The target was an actinomycete protein with a MarR-type helix-turn-helix domain. Its binding site spanned several helices and the loops beside them, and the binder was a helical miniprotein of 93 residues.

Target sequence: MENGAREQAPPDLGMLVGQLMFSVQQELFETLARQGHPHVRPRHGTVLAYLAPEGVRATELSRRSGQHKQIIGNIVDELVELGYVRREPDPRDRRAKLIVPTEHGIDEIAKAHAILAAIERRHRRALGEDAYAAFKNAFQEVTRLQRAWRRSTGEASPPAAASEDVPPETAASATG

Starting binder: GMSIKELLDELLRVLFQIDDPVSELAAGGSVDIEEIEELFDRVEELQRQIQAKEEAGEATPDQRHFARFLEQYAFQLRMNYGFALAQARRAAQ

Predicted structure:
């Protein structure tokens, strides 16, 4: 539709972030489907992106992802049913459970990392090393500043992203 | 009727039901658009009922906290749906 596209204002920060996120996720999950993971959905990335081979407690997954623990719990239940994770007793505290990736889960995580790395290399090549590095550095700093602003005012406001920690660099498959 | 806990649990279930066809649409698959719209209408109805329970004092602080996360999730799904629809329309050209 030519009329709206020709005269519309430049997209704001939120729209740009949303467009990029959607497009990257589309390529990631379509490629994962072709590589043996056709039932993994973006919501599952909220858990899978933050796992470690030795396992992570559900409360720590909630902290890392910024997602509510009841939502995390339901996603973990789905991933157990799909065969991607299992719950095991924490050897450091038998009253607690760790969420541990299965071999199928480890395979998905490794493939997701490889796909995301390939996406990043493609854009780095297209923009050039210096321009891409500048973009990525600025994006990281804006993300840090926005999250810090929300933490400084979040004690009196509803949580939008309640994580107090910076997500791991390998959490690119997380959507929320 | 339903308790605040039951409403919150049901809202999460419906959001997962929307998530799957939105992902399928984003992947270029065929989906029932009217069914997705009906599920979003149900989300709005559940949110109204949850708000009413909150205003009646029937929600604990944890349940109100959970409700805010579900509102954020619903918003994200609606945005993703919009992106998926726009992409599907362009692909049909």
């Amino acid at each position: 539709m030519e009329n709206g596209a020709r005269e519309q204002a430049p997209p704001d920060l939120g729209m740009l972030v949303g467009q990029l996120m959607f497009s990257v996720q589309q390529e990631l999950f379509e490629t994962l489907a072709r590589q043996g993971h056709p039932h993994v959905r973006p919501r599952h990335g909220t858990v899978l992106a933050y796992l470690a081979p030795e396992g992570v407690r559900a409360t720590e997954l909630s902290r890392r992802s910024g997602q509510h623990k009841q939502i995390i719990g339901n996603i973990v239940d789905e991933l157990v049913e799909l065969g991607y994770v299992r719950r095991e007793p924490d050897p450091r505290d038998r009253r607690a459970k760790l969420i541990v990736p299965t071999e199928h889960g480890i395979d998905e995580i490794a493939k997701a990392h490889a796909i995301l790395a390939a996406i990043e290399r493609r854009h780095r090549r297209a923009l050039g090393e210096d321009a891409y590095a500048a973009f990525k550095n600025a994006f990281q700093e804006v993300t840090r500043l926005q999250r810090a602003w929300r933490r400084s005012t979040g004690e009196a406001s509803p949580p939008a992203a309640a994580s107090e920690d910076v997500p791991p660099e390998t959490a690119a498959s997380a959507t929320g | 009727g339903m308790s605040i806990k039951e409403l919150l649990d049901e809202l999460l279930r419906v959001l997962f039901q929307i998530d799957d066809p939105v992902s399928e649409l984003a992947a270029g698959g065929s989906v029932d658009i009217e069914e997705i719209e009906e599920l979003f209408d149900r989300v709005e109805e559940l949110q109204r009922q949850i708000q009413a329970k909150e205003e009646a004092g029937e929600a604990t602080p944890d349940q109100r906290h959970f409700a805010r996360f579900l509102e954020q999730y619903a918003f994200q799904l609606r945005m993703n749906y919009g992106f998926a629809l726009a992409q599907a329309r362009r692909a049909a050209q």

At the outset, binder helix 1 ran from target I71 and N74, past R41 and R43, to F22, while helix 3 reached from the target's H68 loop back to F22. Structures and binding effects alike were a model's informed guesses, with nothing measured. Each mutant was built on and compared with the best design so far, which I'll call the reference.

## Mutant 1

In the prediction, D19->L with Q87->H appeared to compromise binding severely. D19 had formed a salt bridge with target R43, and Q87 a hydrogen bond with target Q26. Leucine cannot pair with a charge, but the mutant could not be placed reliably, so the cause stayed uncertain.

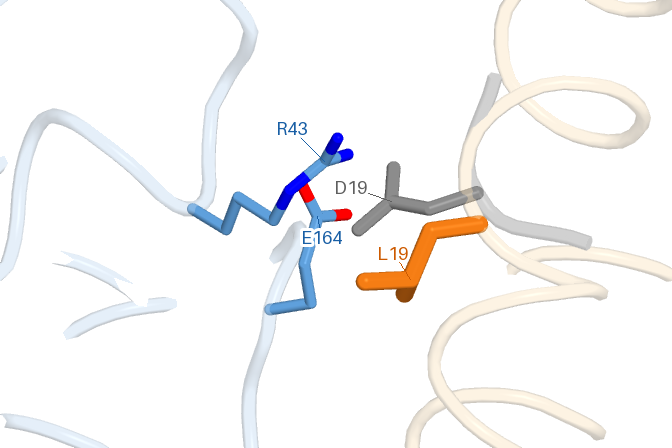
D19->L beside target R43, with the old side chain gray, the new one orange and target residues blue. Here and below, any dashes link polar atoms that lie close in one sampled model; the text counts only contacts that most of the models share.

## Mutant 2

In this model, D62->N with F66->Y left binding about the same, and neither was kept. On helix 3, tyrosine rested against target H68, Q70 and I71 as phenylalanine had, while position 62 still only grazed the surface.

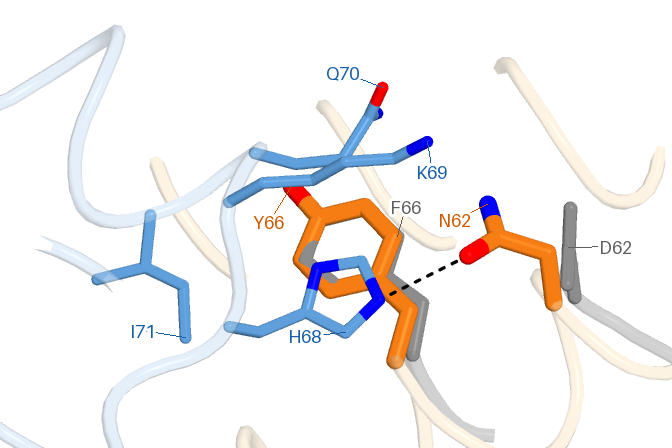
F66->Y and D62->N with target H68, K69, Q70 and I71.

## Mutant 3

The H65->F mutation hurt predicted binding. Both rings leaned from helix 3 onto target H68, so the contacts offered no explanation.

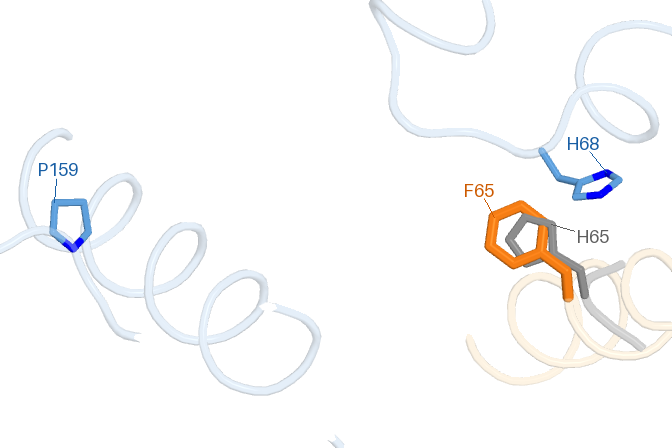
H65->F near target H68 and P159.

## Mutant 4

Computed against the reference, F69->N with M79->F was strongly positive for binding, and both were carried forward. F69 had lain against target Q67, H68 and P159. Asparagine instead hydrogen-bonded to the target backbone at G66 and H68 and touched Q67 and I71, suggesting that this loop suited a small polar amide.

Farther along helix 3, F79 reached target G18, where methionine had lacked a steady partner. Binder D9 and D62 also gained hydrogen bonds to target Q70 and H68, respectively. Neither mutation could claim the credit alone.

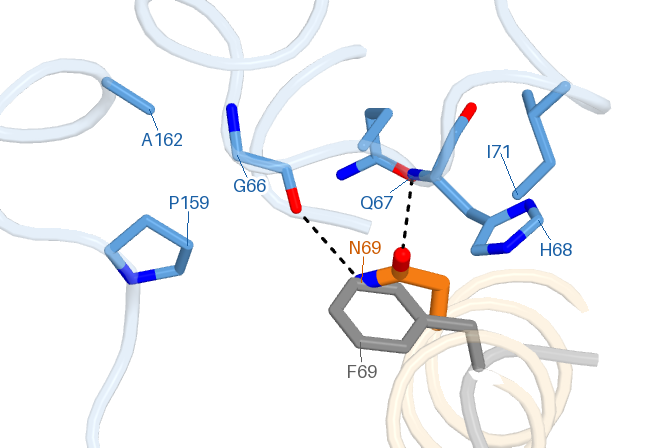
F69->N among target G66, Q67, H68 and I71.

## Mutant 5

F16->K with D19->E, both on helix 1, appeared to weaken modelled binding. F16 had covered target R43, N74, I75 and E78; lysine made polar bonds to N74 and E78 but lost I75. Glutamate kept the salt bridge to target R43 and added contacts, making the missing ring the likelier culprit.

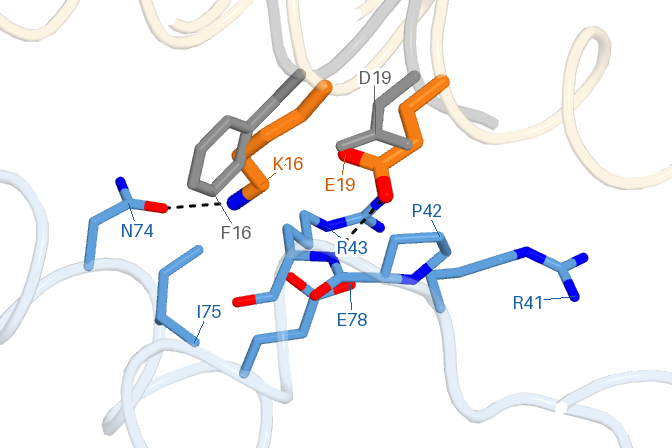
F16->K and D19->E with target P42, R43, N74, I75 and E78.

## Mutant 6

In this model, S23->Y with F66->Q left the binder worse at binding. Tyrosine reached target F29, R41 and P42, where serine had hardly engaged. Glutamine hydrogen-bonded to target Q70 but let go of I71, and binder F16 lost target I75. The lost nonpolar packing may have outweighed the gains.

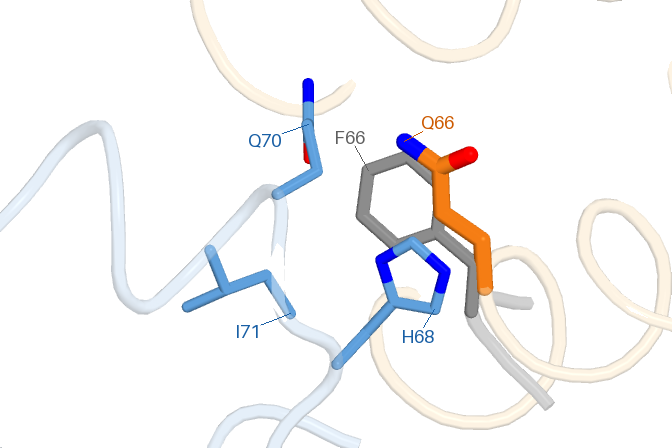
F66->Q beside target H68, Q70 and I71.

## Mutant 7

The A27->Y mutation was roughly neutral for predicted binding and was set aside. Alanine on helix 1 had just brushed target E30, whereas tyrosine lay against F29 and E30. Extra contact here seemed to buy little.

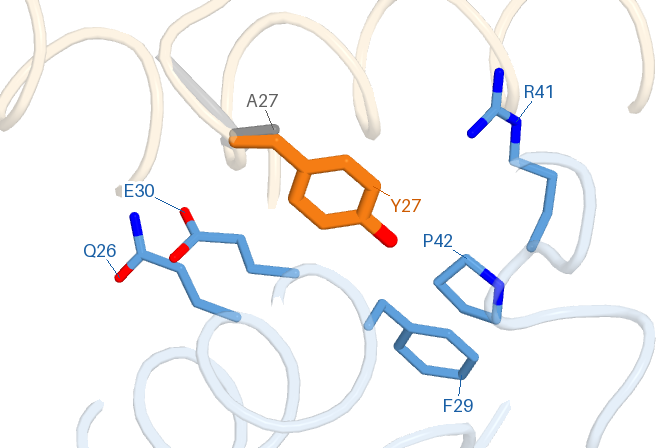
A27->Y near target F29 and E30.

## Mutant 8

Computed against the reference, L12->Y with Y73->E was strongly negative for binding. Tyrosine kept leucine's contacts with target I71 and N74, but its helix 1 neighbour F16 lost target N74 and I75, perhaps through crowding. Position 73 also lost a faint contact with target R43, so either mutation could have contributed.

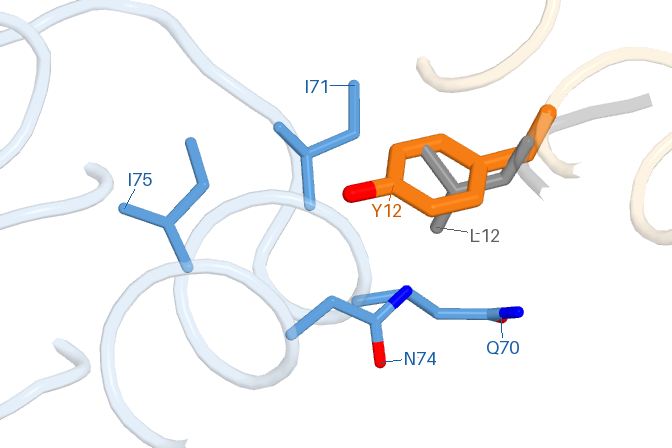
L12->Y with target Q70, I71, N74 and I75.

## Mutant 9

In the prediction, F16->K with Q87->T appeared to damage binding badly. Lysine again paired with target E78 but no longer touched R43 or I75, and the shorter threonine lost the hydrogen bond to target Q26. The new salt bridge apparently could not cover those losses.

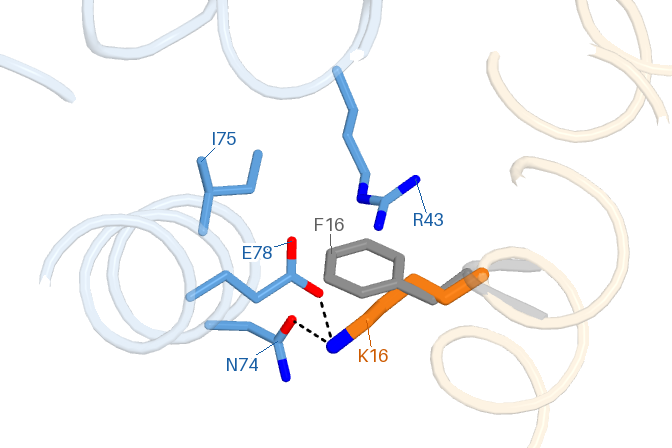
F16->K facing target R43, N74, I75 and E78.

## Mutant 10

F16->H alone left the binder worse at binding in the model. Histidine held on to target R43 and N74 but lost I75 and E78. This was the cleanest evidence that the patch preferred a larger, less polar ring.

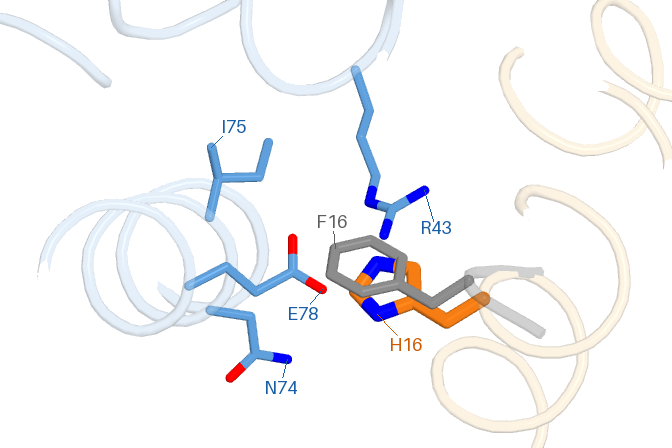
F16->H facing target R43, N74, I75 and E78.

## Mutant 11

The F83->P mutation hurt predicted binding greatly. Phenylalanine had spanned target M15, G18, Q19 and F22, and proline held none of them. Binder A26 and A84 also lost target F22, and A26 its backbone hydrogen bond to target Q26. Proline, lacking a backbone NH, may have distorted helix 3.

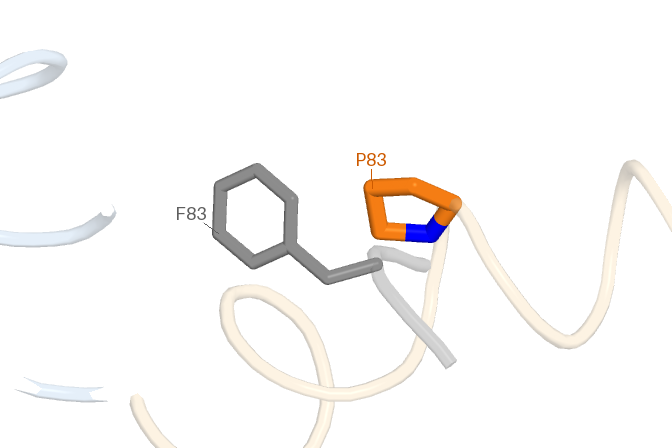
F83->P, with the old binder laid onto the new pose and no target residue near enough to draw.

## Mutant 12

Computed against the reference, F66->L with F79->V was about flat for binding, and the reference stayed. Leucine preserved the contacts with target H68, Q70 and I71, suggesting that position 66 needed no ring. Valine lost target G18, perhaps offset by a new hydrogen bond from binder N80 to target Q25.

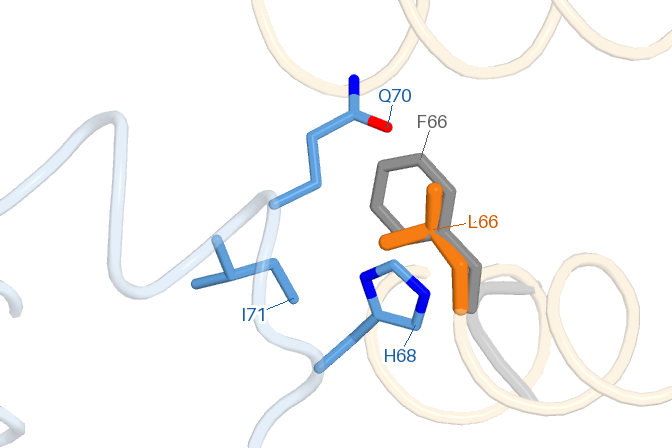
F66->L beside target H68, Q70 and I71.

## Mutant 13

F66->M with F83->P appeared to compromise modelled binding. Methionine still met target H68, Q70 and I71, while proline again abandoned the patch around target F22 and was the more probable cause.

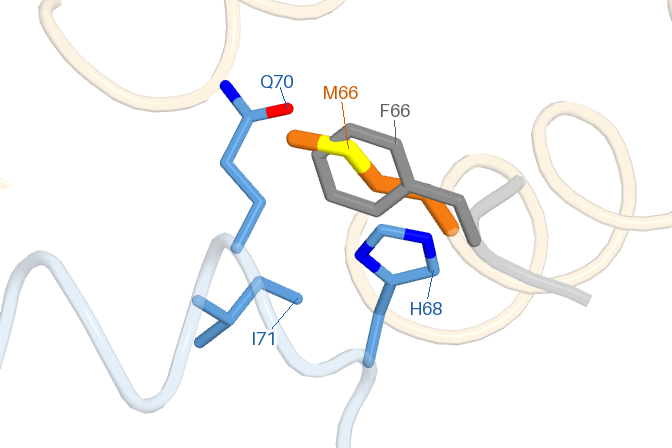
F66->M beside target H68, Q70 and I71.

## Mutant 14

In this model, L12->I with F16->G left the binder far worse at binding. Isoleucine kept target I71 but lost N74, and glycine retained none of phenylalanine's contacts. Being so flexible, glycine may also have loosened helix 1.

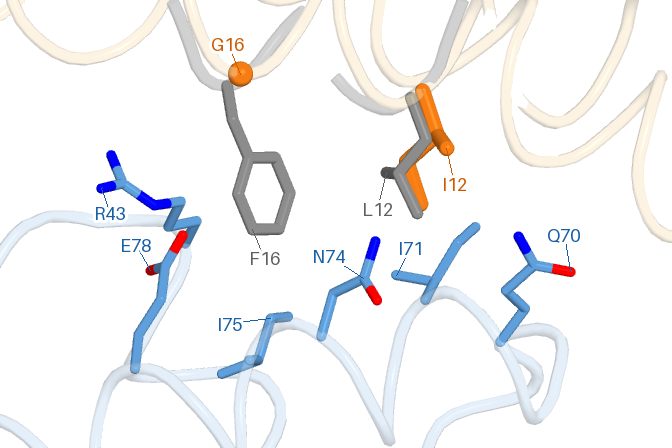
L12->I and F16->G with target R43, I71, N74, I75 and E78.

## Mutant 15

The F83->Q mutation helped predicted binding and gave the new reference. Of the ring's partners, glutamine kept only target F22, while binder F79 gained target Q19. The contacts did not clearly explain the improvement. Glutamine sits comfortably in helices, though, which suggested that proline's trouble had lain in the backbone.

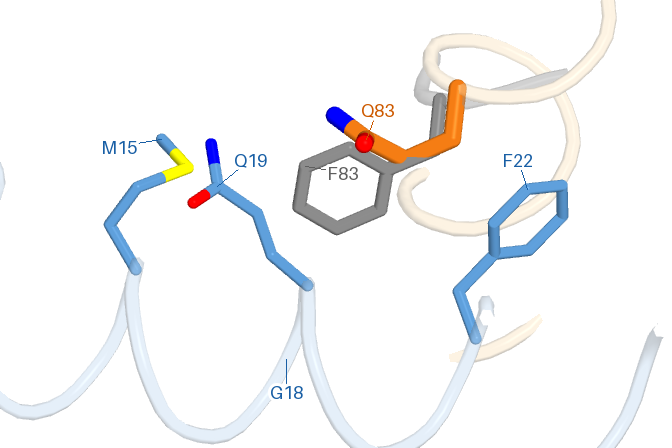
F83->Q near target M15, G18, Q19 and F22.

## Mutant 16

Computed against that reference, D19->E with H65->F was positive for binding, and both were kept. The longer glutamate retained the salt bridge to target R43, hydrogen-bonded to its backbone and reached P42. Position 65 traded a hydrogen bond to the backbone of target G66 for packing against Q67 and H68. Both mutations had appeared in losing mutants, so their company seemed to matter, and their shares could not be separated.

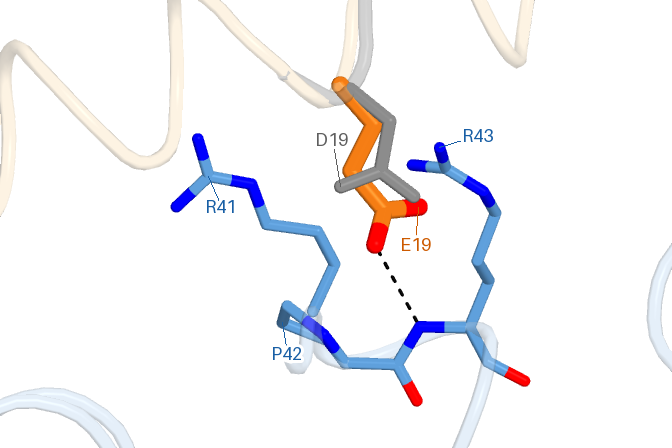
D19->E with target R41, P42 and R43.

## Mutant 17

In the prediction, F16->K with D62->Q appeared to weaken binding sharply. Glutamine still hydrogen-bonded to target H68, as aspartate had. Lysine once more bridged to target E78 and lost I75, again casting suspicion on the loss of the ring.

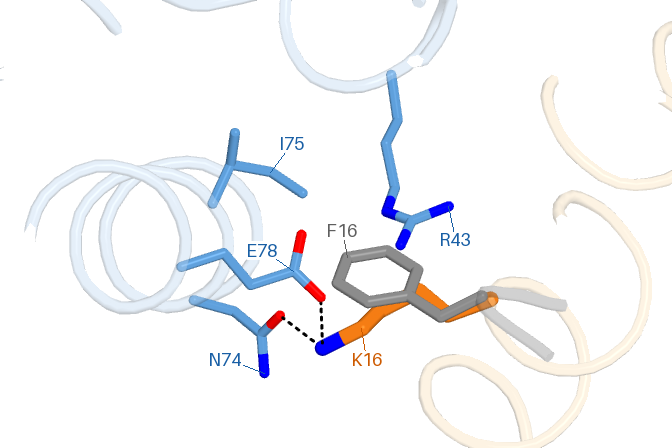
F16->K among target R43, N74, I75 and E78.

## The best design and its lessons

The best design was mutant 16, carrying D19->E, H65->F, F69->N, M79->F and F83->Q. It was predicted to bind far better than the start, with a confidently modelled interface.

Final binder: GMSIKELLDELLRVLFQIEDPVSELAAGGSVDIEEIEELFDRVEELQRQIQAKEEAGEATPDQRFFARNLEQYAFQLRFNYGQALAQARRAAQ

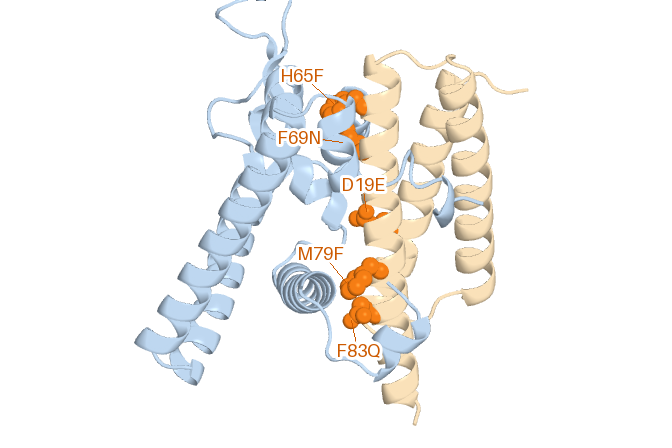
The whole final complex, target pale blue and binder pale orange, with side chains that differ from the start as orange spheres.

So what did this target want? On binder helix 1, the predictions favored leucine at 12 and phenylalanine at 16, covering the target helix from I71 to E78. They also favored acidic side chains facing target R41 and R43, supplied by binder E19 and the never-mutated D20.

On helix 3, they favored a nonpolar side chain at 66 that reached target I71, and asparagine at 69 bonding to the target's loop backbone, with binder D62 and F65 alongside. Toward the far end, binder F79 lay against target M15, G18 and Q19, and glutamines at 83 and 87 met target F22 and Q26. Many of these preferences rested on paired mutations.

The predictions argued against proline at 83 and against every replacement tried for F16, even one offering a salt bridge. More tentatively, they disfavored a bulky ring at 12, a polar side chain at 66 that let go of target I71, and losing either the charge at 19 or the glutamine at 87.